The target is a DUF2147 domain-containing protein from Brumimicrobium: MMSFFTFSQSIEGVWETYDDDSGELKSEVKIYIKNGKLYGKIIELHNLDVPLKDALCYLCTDYRKDKHVIGMEIITGLKKSGNDWKADDALLDPNNGKLYDATFWLINDDKLAVRGYVGWFFRTQYWVRK

The starting binder is a nanobody: QVQLVESGGGLVQPGGSLRLSCAASGFTGRIYLMAWFRQAPGKEREGVSWLEIGPDVTTYVDSVKDRFTISRHNANNTVYLQMNMLKPEDTAIYYCAAAAPSGRHSPFGLIVYWGQGTQVTVSS

The target's site is a group of strands bearing Leu91, Tyr100, Val114 and Phe121 through Gln125, bordered by loops that carry Asp20, Asp21, Asp49 and Asn95. The binder meets it with all three CDR loops and part of its framework. Numbering is sequential along each chain, with no antibody scheme.

Every structure and binding outcome here is computed, not measured. Each mutant is built on the best design so far, called the reference, and compared with it.

## Mutant 1: positions 108 and 112

With tyrosine in place of both Phe108 and Val112, the nanobody is a worse predicted binder than the starting reference. Both new rings keep the old contacts, which leaves the loss unexplained. One possibility is that a hydroxyl at 108 sits poorly in the largely nonpolar pocket around the target's Leu91, Tyr100 and Val114.

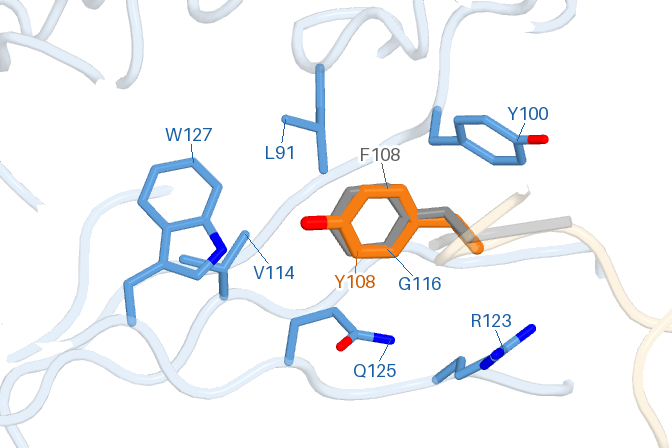
Tyrosine in place of Phe108 near Leu91, Tyr100 and Val114, with the old side chain gray, the new one orange and target residues blue. Throughout, dashed lines are the polar contacts of just the one model drawn; some don't hold up in repeat predictions, and the text doesn't count them.

## Mutant 2: positions 105 and 106

Arginine in place of His105, with tyrosine in place of Ser106, is a predicted gain for binding. In a shifted pose, Arg105 turns a hydrogen bond with the target's Asp49 into a salt bridge. Tyr106 gives up serine's bonds to the target's Asp93, Asn96 and Arg123 but lies against Leu45, Ala55, Val69 and Pro94, plausibly burying more nonpolar surface. This becomes the reference.

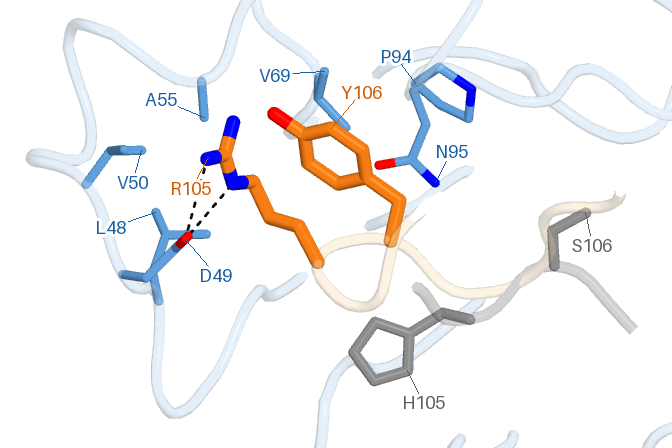
Arg105 and Tyr106 near the target's Asp49, Val69 and Pro94, with the old binder laid onto the new pose.

## Mutant 3: positions 32 and 105

Phenylalanine in place of Tyr32, with asparagine in place of Arg105, likely leaves complex formation about the same. Phe32 loses the hydroxyl's hydrogen bonds but still rests on the target's Arg123, while Asn105 replaces the salt bridge to the target's Asp49 with hydrogen bonds. Neither hydroxyl nor charge appears essential. The reference stands.

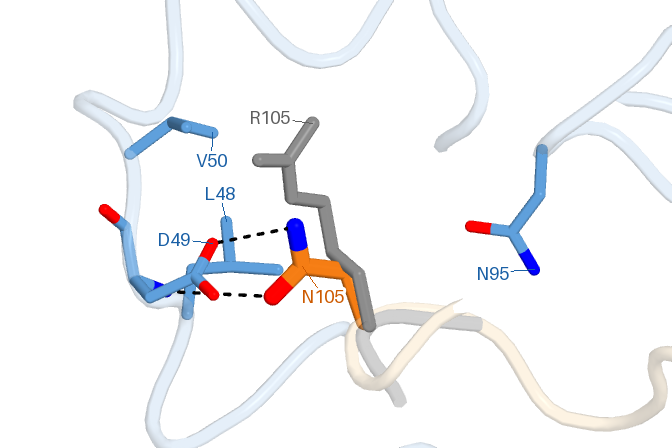
Asparagine in place of Arg105, near the target's Leu48 and Asp49.

## Mutant 4: positions 32, 105, 108 and 112

Valine in place of Tyr32, proline in place of Arg105, tryptophan in place of Phe108 and isoleucine in place of Val112 are together a predicted setback. The pose moves, and positions 32 and 105 lose their polar links to the target's Asp20, Arg123 and Asp49. Trp108 finds no new partners despite its size. No single swap can be blamed.

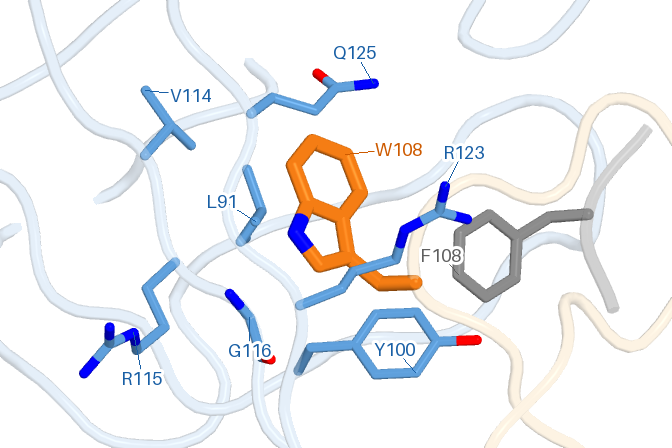
Tryptophan in place of Phe108 near the target's Leu91 and Tyr100, with the old binder laid onto the new pose.

## Mutant 5: positions 105 and 106

With asparagine in place of Arg105 and glycine in place of Tyr106, predicted recognition improves over the reference. Asn105 only grazes the target, and the tyrosine's packing disappears. However, the pose shifts: Gly106 bonds through its backbone to the target's Arg123, and the binder's Arg30 pairs with the target's Asp20. Better seating may outweigh the lost side-chain contacts. Both swaps carry forward.

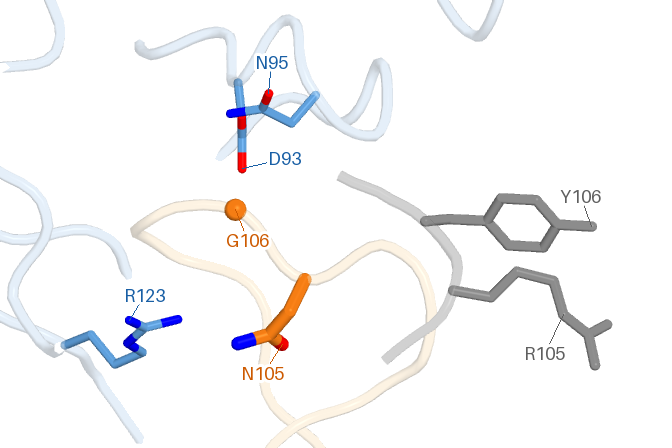
Asn105 and Gly106 near the target's Asp93, Asn95 and Arg123, with the old binder laid onto the new pose.

## Mutant 6: positions 30 and 32

After asparagine in place of Arg30 and threonine in place of Tyr32, modelled binding moves sharply downward. Neither shorter side chain holds on to the target, so the salt bridges to its Asp20 and Asp21 and the packing on its Arg123 vanish. Backbone bonds from the binder's Pro107 and Gly109 go too, suggesting that CDR1 helps steady CDR3.

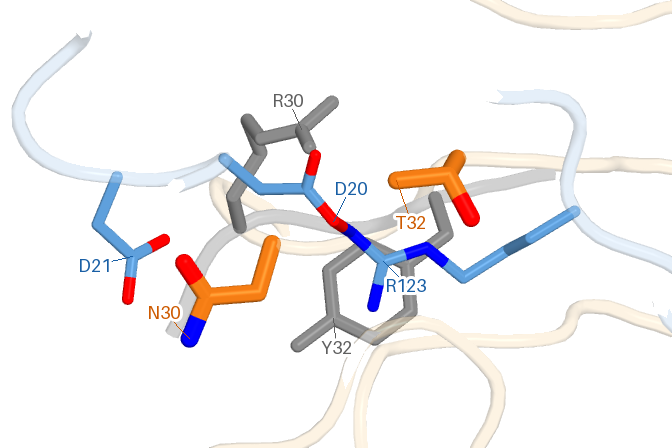
Asn30 and Thr32 near the target's Asp20, Asp21 and Arg123.

## Mutant 7: positions 32 and 57

With phenylalanine in place of Tyr32 and threonine in place of Val57, the nanobody is predicted to bind about as well as the reference, which stays. The ring at 32 still covers the target's Arg123, and position 57 loses only a glancing contact with the target's Tyr126. Again the hydroxyl looks dispensable.

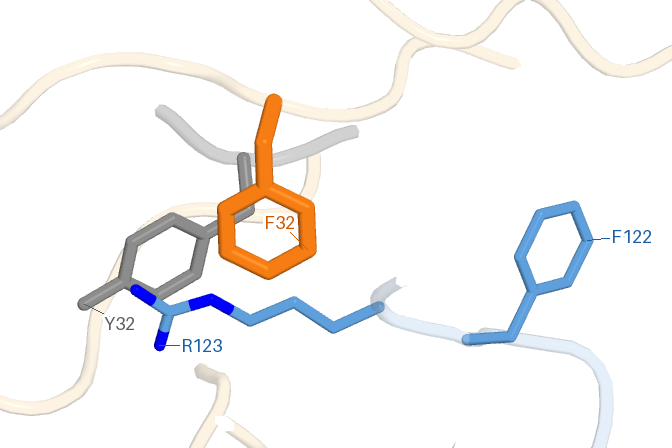
Phenylalanine in place of Tyr32, beside the target's Phe122 and Arg123.

## Mutant 8: positions 32, 56, 57 and 106

Phenylalanine in place of Tyr32, glycine in place of Asp56, threonine in place of Val57 and serine in place of Gly106 amount to a computed gain. The swaps at 32 and 57 were neutral as a pair, which points to the other two or the combination.

Position 56 makes no lasting contact, and Ser106 keeps glycine's backbone bond, so the effect may be indirect, perhaps through loop shape. The binder's Trp50, Pro101 and Asn105 gain contacts with the target's Trp120, Arg123 and Asn95, respectively. All four swaps enter the reference.

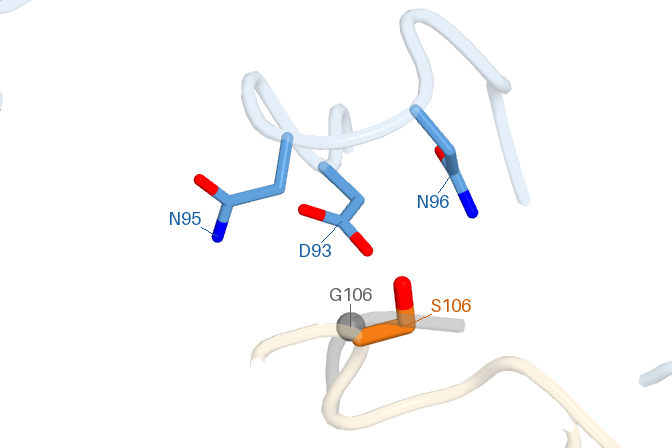
Serine in place of Gly106, near the target's Asp93, Asn95 and Asn96.

## Mutant 9: positions 32, 33, 55 and 101

Valine in place of Phe32, arginine in place of Leu33, glutamate in place of Pro55 and leucine in place of Pro101 likely disfavor complex formation strongly. No reliable pose emerges. Leu33 had nestled against the target's Phe121 and Phe122, where a buried charge could be costly, but its role is not isolated.

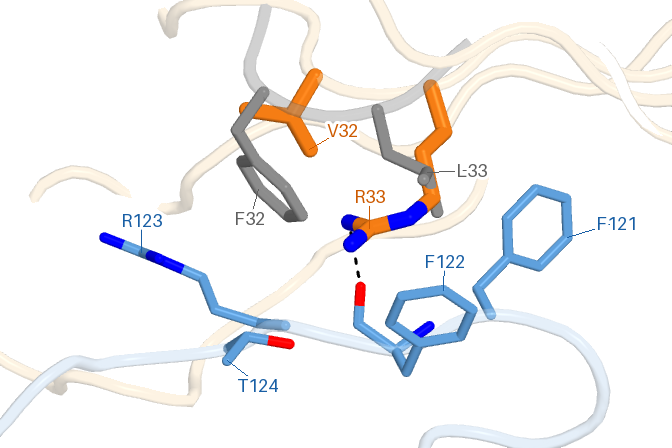
Arg33 and Val32 near the target's Phe121, Phe122 and Arg123.

## Mutant 10: positions 32 and 101

Methionine in place of Phe32, with glutamine in place of Pro101, is likely a setback. Met32 still touches the target's Arg123, while Gln101 leaves it to hydrogen-bond with Asp21. Two rigid rings may cradle the arginine better than flexible chains do.

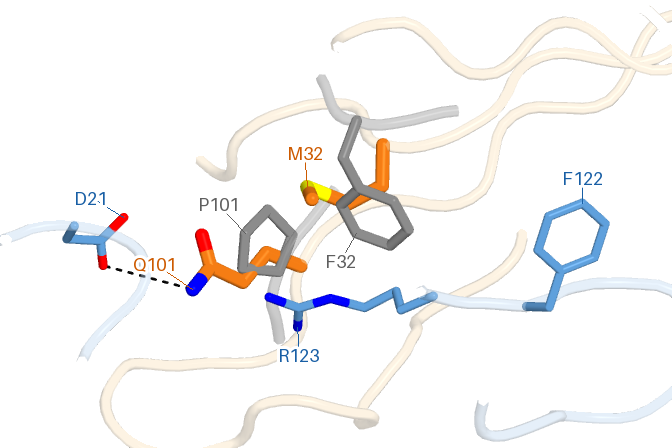
Met32 and Gln101 near the target's Asp21 and Arg123.

## Mutant 11: positions 32 and 112

With tyrosine in place of Phe32 and serine in place of Val112, predicted recognition is far poorer, and the complex has no dependable structure. Tyrosine served at 32 earlier, so suspicion falls on Ser112, a small polar residue where valine had packed against the target's Phe121.

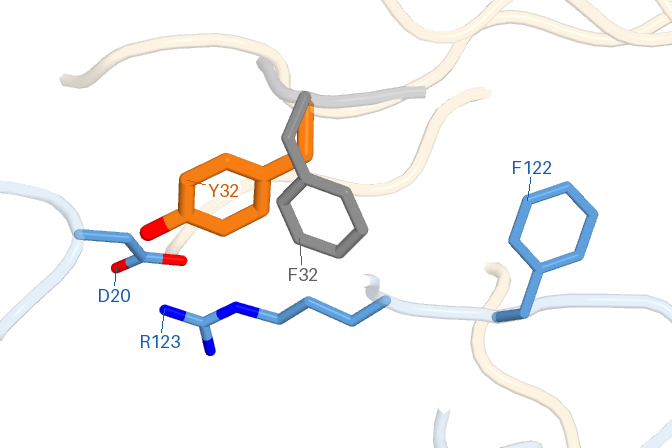
Tyrosine in place of Phe32 near the target's Asp20 and Arg123, with the mutant laid onto the reference pose.

## Mutant 12: positions 32 and 101

After tyrosine in place of Phe32 and serine in place of Pro101, computed binding moves downward. Tyr32 adds hydrogen bonds to the target's Asp20, Asp21 and Arg123, but Ser101 merely brushes Arg123, and the binder's Arg30 loses its salt bridge. The new bonds apparently fail to repay those losses.

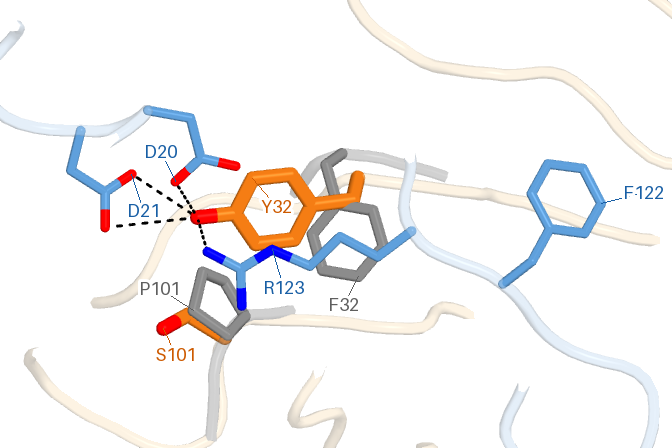
Tyr32 and Ser101 near the target's Asp20, Asp21 and Arg123.

## Mutant 13: positions 30 and 32

With tyrosine in place of Arg30 and tryptophan in place of Phe32, the nanobody is a weaker predicted binder. Tyr30 offers nothing to replace the salt bridge with the target's Asp20. Trp32 stays on the target's Arg123, but the binder's Pro101 and Ser106 lose their contacts there, possibly through crowding.

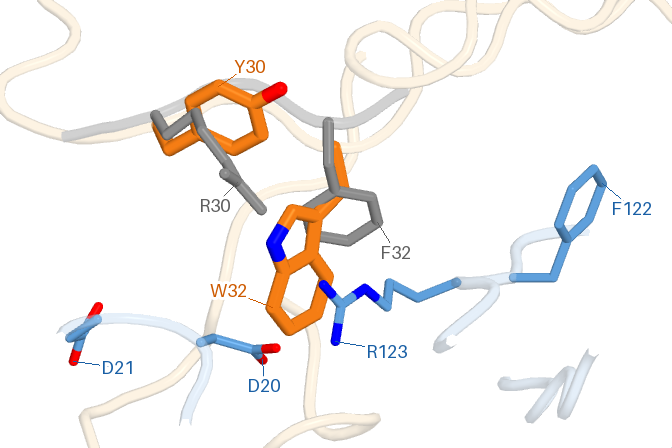
Tyr30 and Trp32 near the target's Asp20, Asp21 and Arg123.

## Mutant 14: positions 33 and 108

Isoleucine in place of Leu33, with aspartate in place of Phe108, is a large predicted loss. Ile33 keeps leucine's partners, whereas Asp108 abandons the pocket formed by the target's Leu91, Tyr100, Val114 and Gly116. A short, charged side chain is ill suited to that hollow and is the likelier cause.

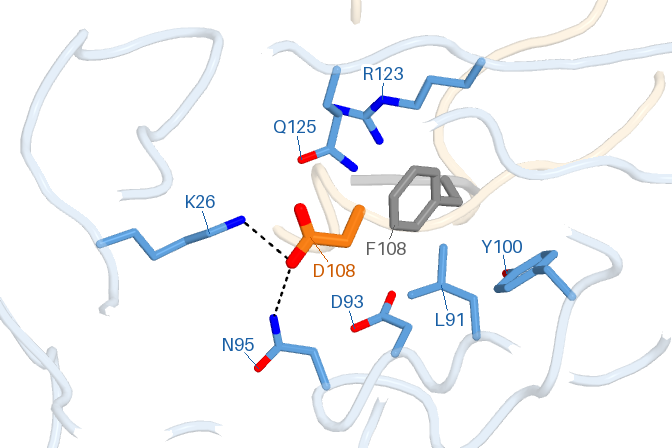
Aspartate in place of Phe108, near the target's Leu91, Asp93 and Tyr100.

## Mutant 15: positions 101, 107, 108 and 110

Isoleucine in place of each of Pro101, Pro107 and Leu110, with tyrosine in place of Phe108, is expected to strongly disfavor complex formation. Without a credible pose, the new contacts are unknown. All four original residues packed against the target, and removing two prolines may also loosen CDR3.

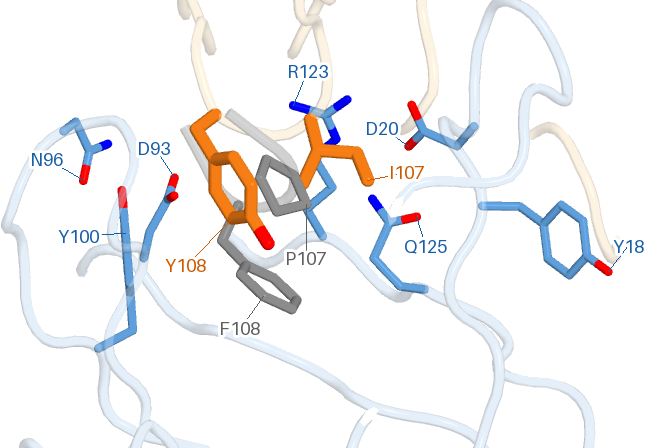
Ile107 and Tyr108 near the target's Asp93, Tyr100 and Gln125, with the mutant laid onto the reference pose.

## Mutant 16: positions 32 and 107

Tyrosine in place of Phe32, with serine in place of Pro107, is likely a major setback. Both add hydrogen bonds, Tyr32 to the target's Asp20 and Arg123, and Ser107 to its Lys26 and Asp93. Yet the binder's Trp50 and Pro101 lose packing. Since tyrosine was tolerated before, the loss of proline's rigidity is a plausible cause.

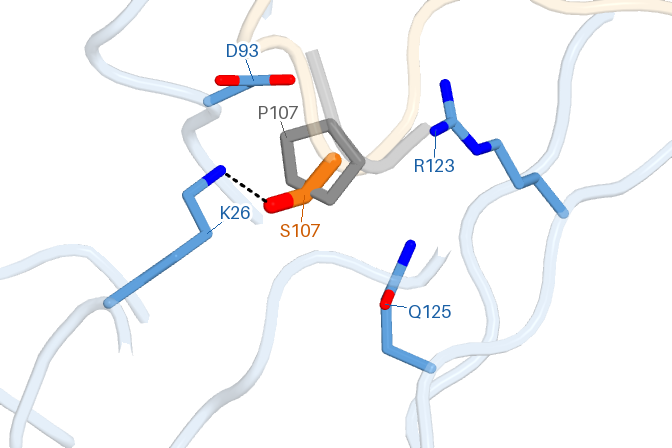
Serine in place of Pro107, near the target's Lys26, Asp93 and Gln125.

## Mutant 17: positions 99 and 112

With leucine in place of Ala99 and isoleucine in place of Val112, predicted recognition is much poorer, and no trustworthy pose is found. Both swaps add bulk beside the target's Phe121, where there may be little spare room.

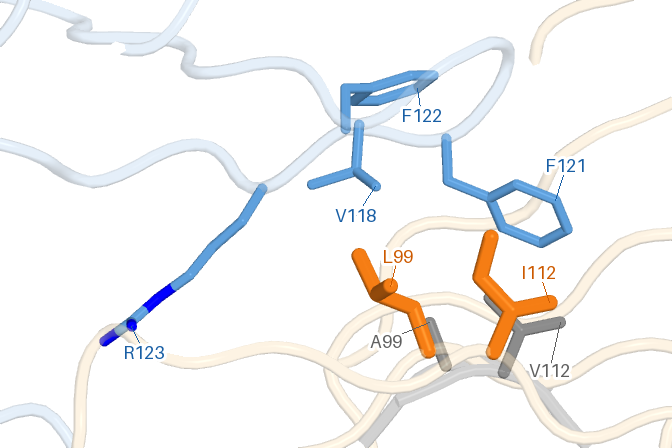
Leu99 and Ile112 near the target's Val118 and Phe121.

## What the target asks of a binder

The best design is mutant 8, predicted to bind far better than the start, with a confidently modelled interface: QVQLVESGGGLVQPGGSLRLSCAASGFTGRIFLMAWFRQAPGKEREGVSWLEIGPGTTTYVDSVKDRFTISRHNANNTVYLQMNMLKPEDTAIYYCAAAAPSGRNSPFGLIVYWGQGTQVTVSS

It differs from the start by Phe32, Gly56, Thr57 and Asn105, position 106 having returned to serine.

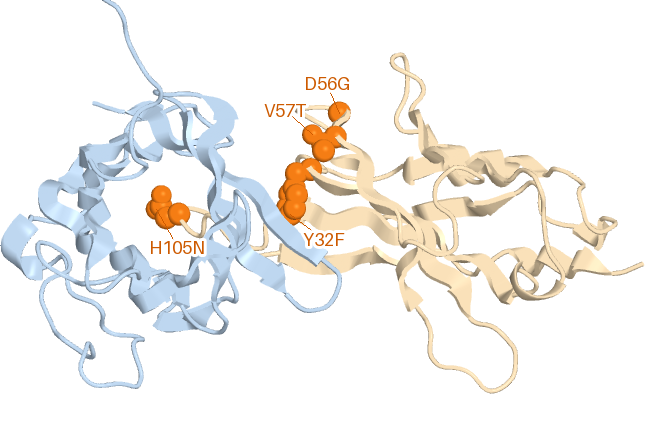
The final complex, with the target pale blue, the binder pale orange and side chains that differ from the start as orange spheres.

The predictions favor phenylalanine at binder position 108, in the target's pocket around Leu91 and Tyr100. They favor a compact CDR3 turn that retains Pro107, with backbone bonds from positions 106, 107 and 109 to the target's Arg123 and Gln125. The binder's Leu33, Phe37, Trp50, Leu110, Val112 and Trp114 supply a nonpolar cover for the target's Trp120, Phe121 and Phe122.

Around that core, the favored binder sets an aromatic ring at 32 and Pro101 against the target's Arg123. Its Arg30 pairs with the target's Asp20, and its Glu52, never varied, with Arg115. Position 105 tolerates several polar side chains.

Although the swaps always came in groups, the predictions argue against charged or polar residues at the nonpolar contacts, extra bulk beside the target's Phe121, and trading the binder's prolines at 101 and 107 for additional hydrogen bonds.